User: The target is acylphosphatase from Alphaproteobacteria.

Target sequence: MVEDRIARRITVIGKVQGVWFRAWTIEQATAIGGIDGWVRNRMDGSVEALAAGPADKVEALIAKLHEGSPASRVDRVEVEDTPGIVGPGFVQKPTV

Starting nanobody, numbered sequentially: EVQLVESGGGLVQAGGSLRLSCVASGITVEDSLLAWYRQPPGNERDWVATIIRKYTVYADSVKGRFTVSRDNAKNTLYLQMNSLEPEDTATYYCWDSYNKIWGQGTLVTVSS

Here is the predicted structure of the unmutated complex.
């Protein structure tokens, strides 16, 4: 039997670039464990992440993203289902 | 159609308590990713607390004073606010991250 595995695309809107948000997100995902995916800046000023793994762990990360890095100010978090094809590990991707 | 309707705001003296409600329709609060935000007068909207299944997370400024909870039978999210300070004055909003819907907000004014 396979654990419930989900994948989510997350968009974080606010003062979220230039505030170590991506590095902080990687730290949170690593601390929770079992999450594959990535985080990146977007040119519109938002931070985008894709997180895949056991539902409990992905949901824990999404909750942390509302808090954001210490210097950030998160205005809102948007979440979408996604096919979520990612390799192992949680990494930073280039800005798009 | 998803709707979130906040209530319970009002005028309260510093040190007082209020409980806010967010009544939901079109979703089940038990299964939802919901958050409380607040917008102080003349300022940007700040995150307050998030609930997703059994996880709760609070902003540092409200830890120990605010508690989020659910009543699944009433499909309602609550924010219990204790030890209120003038800095807690804001319009409080309920947010659904999946449907990207805000409630209309409820105003809390804390007088010194």
């Amino acid at each position: 039997m396979v654990e419930d595995r989900i994948a989510r695309r997350i968009t974080v809107i606010g003062k979220v670039q230039g505030v170590w948000f991506r590095a902080w997100t990687i730290e949170q995902a690593t601390a929770i464990g079992g999450i594959d995916g990535w985080v990146r800046n977007r040119m519109d000023g938002s931070v985008e992440a894709l997180a895949a793994g056991p539902a409990d762990k992905v949901e824990a990360l999404i909750a942390k993203l509302h808090e954001g890095s210490p210097a950030s100010r998160v205005d809102r978090v948007e979440v979408e289902d996604t096919p979520g094809i990612v390799g192992p590990g949680f990494v930073q991707k280039p800005t798009v | 159609e998803v709707q979130l309707v906040e209530s319970g705001g009002g005028l309260v003296q510093a040190g007082g308590s209020l409980r806010l409600s967010c009544v939901a329709s079109g979703i089940t609060v038990e299964d939802s990713l919901l958050a409380w935000y607040r917008q102080p007068p003349g300022n940007e909207r700040d995150w307050v607390a998030t609930i997703i299944r059994k996880y709760t997370v609070y902003a540092d400024s409200v830890k120990g004073r605010f508690t989020v909870s659910r009543d699944n039978a009433k499909n309602t999210l609550y924010l219990q606010m204790n030890s209120l300070e003038p800095e807690d004055t804001a319009t409080y909003y309920c947010w659904d991250s999946y449907n990207k819907i805000w409630g209309q907000g409820t105003l809390v004014t804390v007088s010194s």

Expert: All structures and outcomes here are computed predictions, untested by experiment.

User: What does the binder mutation I52Q do?

Expert: I52, in CDR2, rests against the target's E59. The mutant is predicted to bind worse, so the starting design remains the template, the design each step builds on. No reliable binding mode emerges, but a branched, nonpolar side chain may suit this helix surface better than a flexible amide.

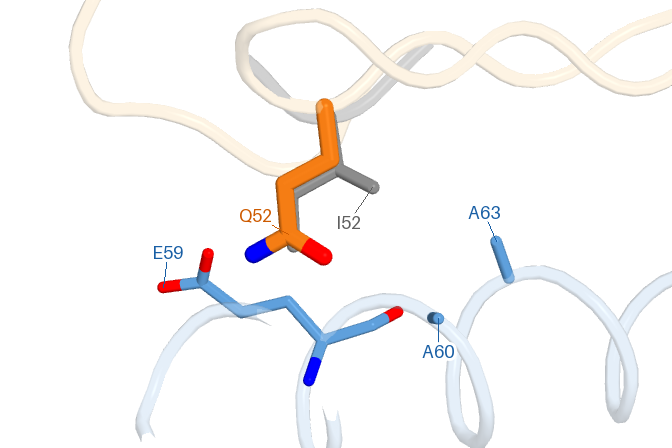
I52Q near target E59, A60 and A63, with the old side chain gray, the new one orange and target residues blue. Here and below, any dashes link polar atoms that lie close in one sampled model; the description keeps to bonds found in a majority of the models.

User: What about K100Q in CDR3?

Expert: K100 lies against target E78 and forms a salt bridge with E80. Predicted binding is much weaker, and the binder's placement becomes uncertain. Glutamine probably lacks the positive charge that suits this acidic stretch of strand.

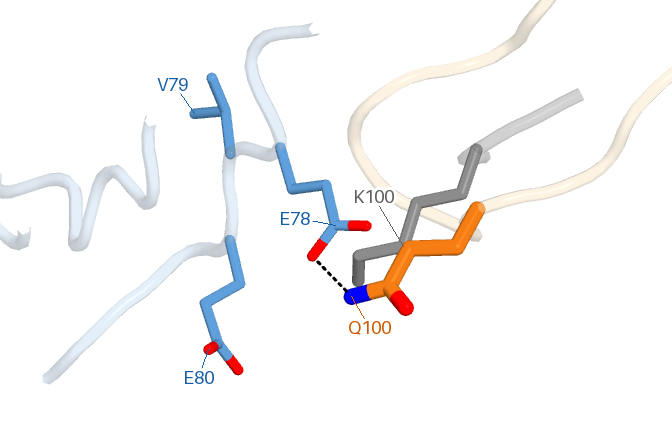
K100Q beside target E78, V79 and E80.

User: And R53L in CDR2?

Expert: R53 packs against target E59 and pairs with its charge. The mutation is computed to be unfavorable. Its contacts cannot be read reliably, though leucine's inability to form that salt bridge is a likely cause.

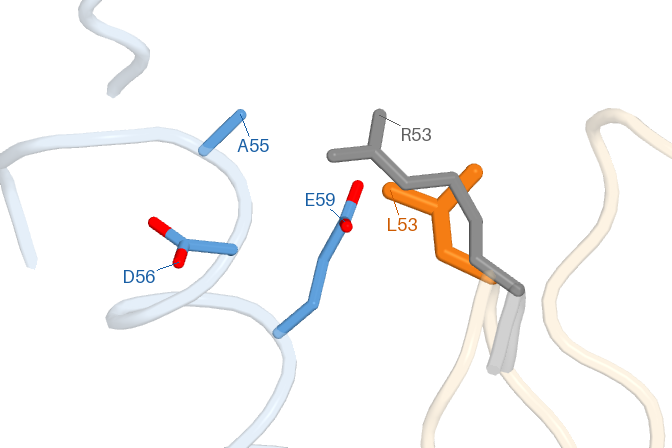
R53L with target A55, D56 and E59.

User: How does T50L+Y98R fare?

Expert: T50, in CDR2, touches target H66, while Y98, in CDR3, hydrogen-bonds to target R8 and lies against R8 and V79. The pair is expected to hurt. No dependable complex is modelled, and this step cannot separate the two mutations.

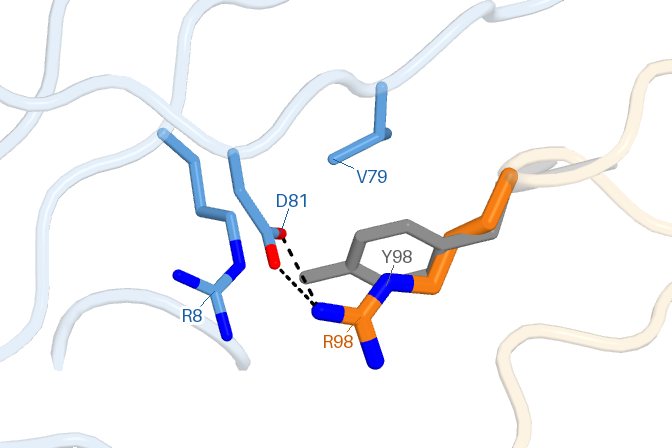
Y98R near target R8, V79 and D81.

User: What happens with S97R?

Expert: S97, in CDR3, hydrogen-bonds to the backbone of target V77 and pairs backbone to backbone with V79. Arginine is predicted to impair binding severely. The binder finds no clear position, perhaps because so long a side chain cannot fit where the backbones meet.

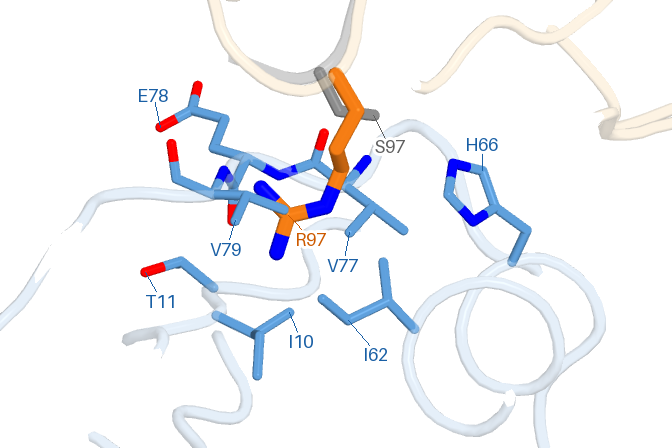
S97R laid onto the earlier design's pose, among target I62, H66, V77 and V79.

User: And D31N+I52V?

Expert: D31, in CDR1, has no persistent target contact, and I52 touches target E59. This variant is predicted to bind better and becomes the template. V52 keeps E59 and adds target A63, while N31 still makes no lasting contact. Valine may sit more snugly on the helix, but neither mutation is tested alone, and removing a negative charge could also matter.

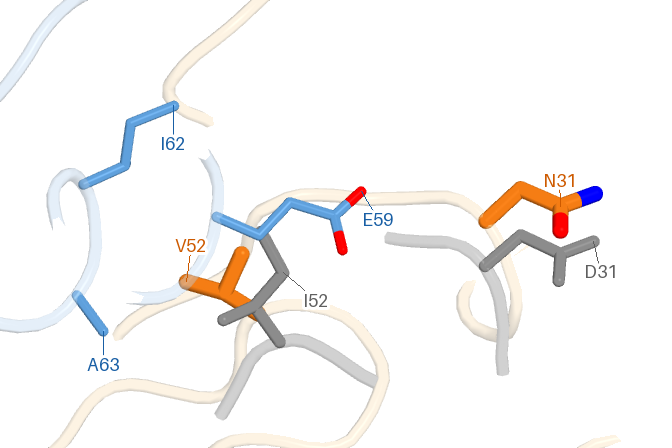
D31N+I52V, with target E59, I62 and A63.

User: What does Y98R do alone?

Expert: In this template, Y98 hydrogen-bonds to target R8 and D81 and rests on V79 and E80. Predicted binding is about the same, so tyrosine stays. R98 forms a salt bridge with D81 but sits near the positive R8, and these effects may cancel. That casts suspicion on T50L in the earlier pair, although the template differs.

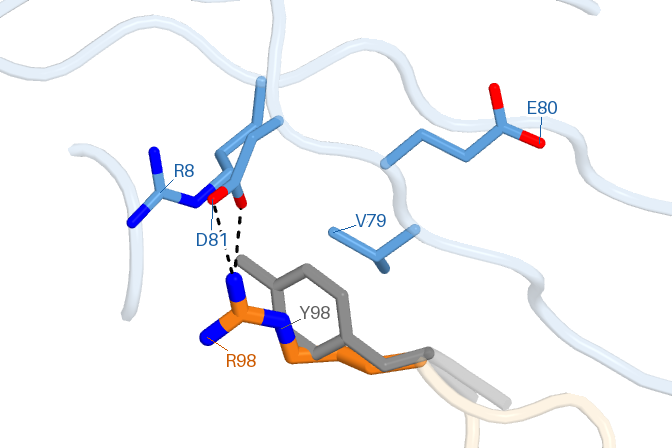
Y98R among target R8, V79, E80 and D81.

User: How about V57T+K100Q?

Expert: V57, in CDR2, touches target A63, and K100 now contacts just E78. Together the mutations are computed to be strongly unfavorable, with no trustworthy placement. Given its earlier result, K100Q could account for this, leaving the effect of V57T unknown.

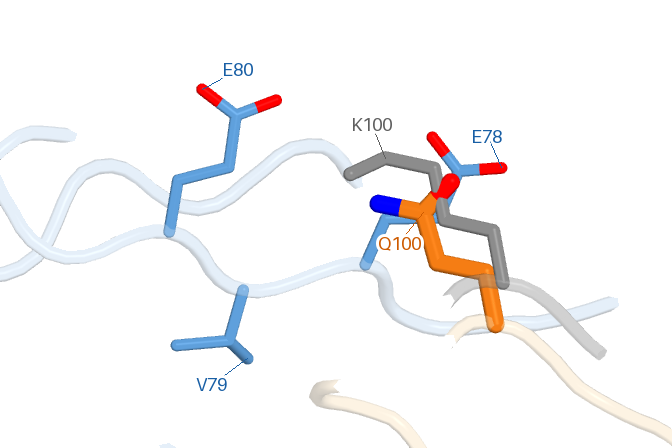
K100Q next to target E78, V79 and E80.

User: What comes of Y55R+Y98N?

Expert: Y55, in CDR2, hydrogen-bonds to target D56, including its backbone, and lies across D56, E59 and A60. Y98 bonds to target R8 and D81 and touches V79 and E80. The variant is predicted to bind far worse, and its interface is unresolved. Losing both aromatic rings may remove too much packing, but the blame cannot be divided.

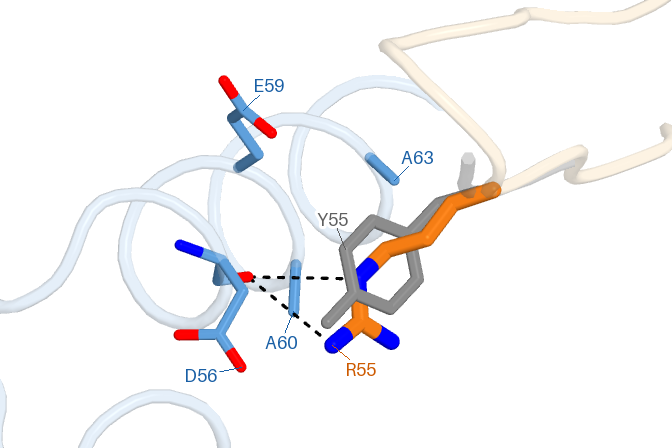
Y55R near target D56, E59, A60 and A63.

User: And K54R+Y98D?

Expert: K54, in CDR2, forms a salt bridge with target D56, and Y98 spans target R8 and V79 through D81. Predicted binding is weaker. R54 keeps the bridge, D98 pairs with R8 but approaches the negative D81, and binder Y55 loses contact with target E59. Repulsion and lost ring packing are plausible causes, though neither mutation is isolated.

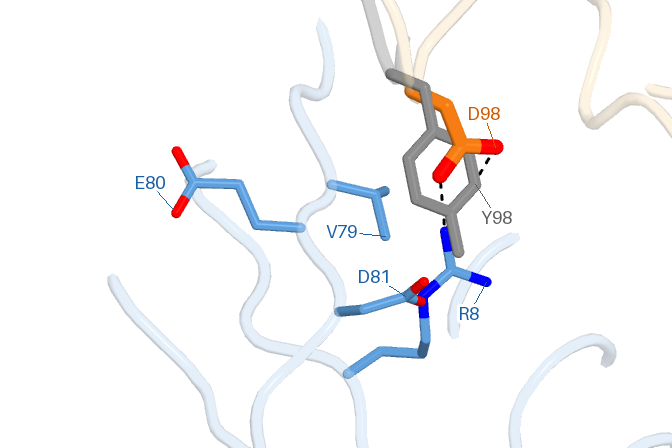
Y98D with target R8, V79, E80 and D81.

User: What does Y55N do?

Expert: It replaces the tyrosine that bonds to target D56 and covers D56, E59 and A60. Predicted binding is essentially unchanged, and the template keeps Y55. N55 touches only A60, and binder K54 loses its bridge to D56. The contacts do not explain why this costs so little.

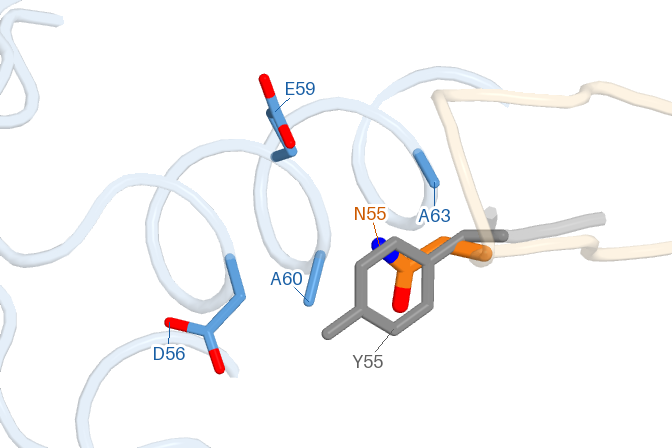
Y55N beside target D56, E59, A60 and A63.

User: How does W95K+S97F turn out?

Expert: W95, in CDR3, lies along target R76, V77 and E78. Both it and S97 bond to the V77 backbone, and S97 also pairs with target V79. The combination is expected to hurt badly, and no clear complex forms in the prediction. Either losing tryptophan's broad surface or crowding the strand with phenylalanine could be responsible.

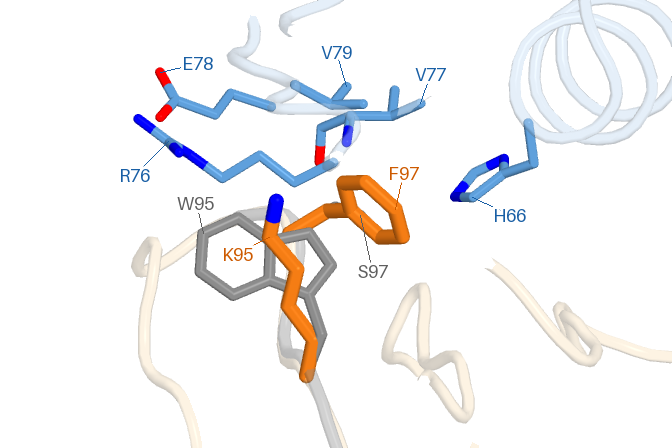
W95K+S97F laid onto the earlier design's pose, with target H66 and R76 through V79.

User: What about L33V in CDR1?

Expert: L33 touches target V79 in the current template. Valine is predicted to improve binding greatly, and it joins D31N+I52V in the new template. V33 contacts target I62 instead, binder S97 gains contact with target E78, and binder K54 loses its bridge to target D56. The shorter side chain may let CDR3 settle closer to the strand.

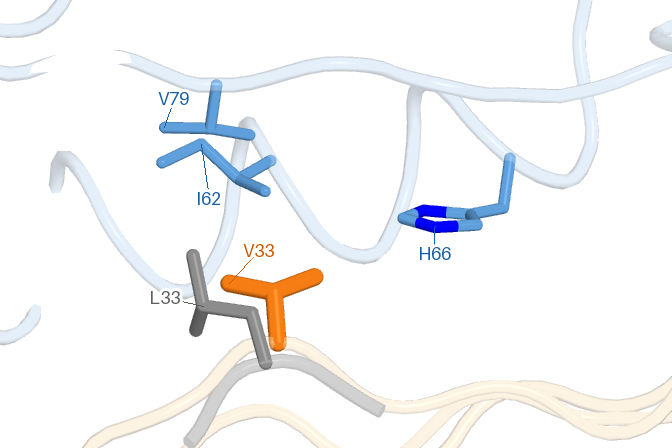
L33V near target I62, H66 and V79.

User: And S97T?

Expert: S97 now nestles against target E78 and V79 while bonding to the V77 and V79 backbones. Threonine is computed to be highly unfavorable. T97 touches all three residues and keeps the V79 pairing, but loses the V77 hydrogen bond. Binder V33 also leaves target I62, while the K54 bridge to target D56 returns. The added methyl group probably disturbs a close fit.

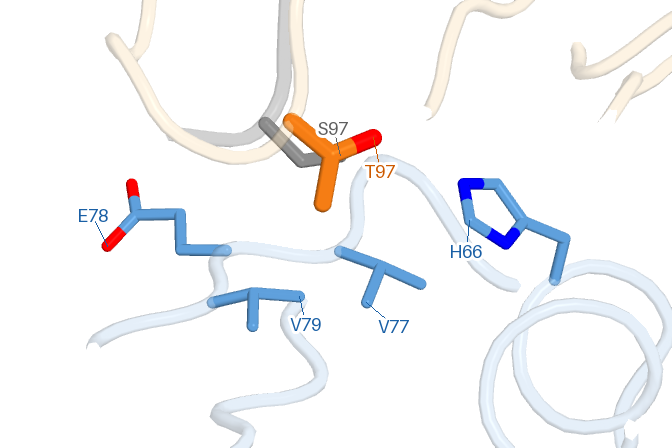
S97T with target H66, V77, E78 and V79.

User: What happens with S97V?

Expert: This replaces the same serine, held against target V77 through V79. Predicted binding is far weaker, with no reliable arrangement of the chains. Valine is branched like threonine and has no hydroxyl, so it likely crowds the site without offering a side-chain hydrogen bond.

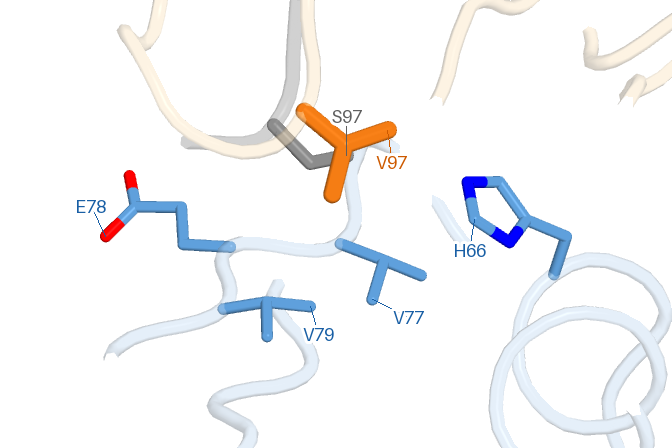
S97V beside target H66, V77, E78 and V79.

User: How about Y55W+S97E?

Expert: Y55 bonds to the backbone of target D56 and covers D56, E59 and A60, while S97 holds the target strand at V77 through V79. The pair is predicted to impair binding sharply, leaving the new contacts uncertain. S97E is the likelier cause, given the other larger residues tried there, but Y55W is not tested separately.

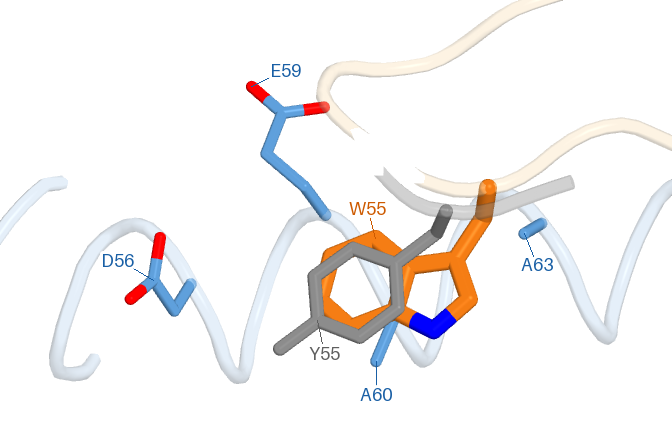
Y55W near target D56, E59, A60 and A63.

User: Which design is best overall?

Expert: It is D31N+L33V+I52V, which is predicted to bind far better than the start and has a confidently modelled interface.

Final sequence: EVQLVESGGGLVQAGGSLRLSCVASGITVENSVLAWYRQPPGNERDWVATIVRKYTVYADSVKGRFTVSRDNAKNTLYLQMNSLEPEDTATYYCWDSYNKIWGQGTLVTVSS

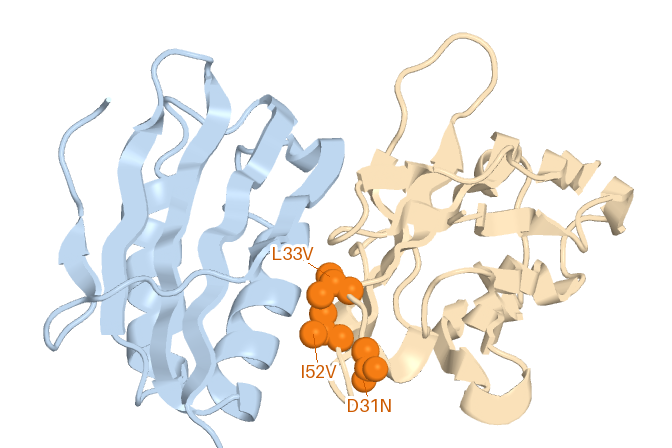
The whole final complex, with the target pale blue, the binder pale orange and side chains that differ from the start as orange spheres.

User: What does this target want from a binder?

Expert: The predictions favor a CDR3 lying close along the target strand from R76 to E80. That means a small, hydrogen-bonding serine at binder position 97 and a positive lysine at 100 beside target E78. Binder W95 and Y98 add aromatic packing, with arginine tolerated at 98. Framework residues Y37, W47 and W102 also meet the target, but are never varied.

Against the target helix, the predictions favor compact nonpolar side chains: valine at binder position 33 facing target I62 and, less certainly, valine at 52 facing target E59 and A63. They also favor keeping binder R53 paired with E59, whereas position 55 accepts tyrosine or asparagine.

They argue against enlarging binder S97, even to threonine, against neutral replacements such as K100Q and R53L, and against glutamine at 52.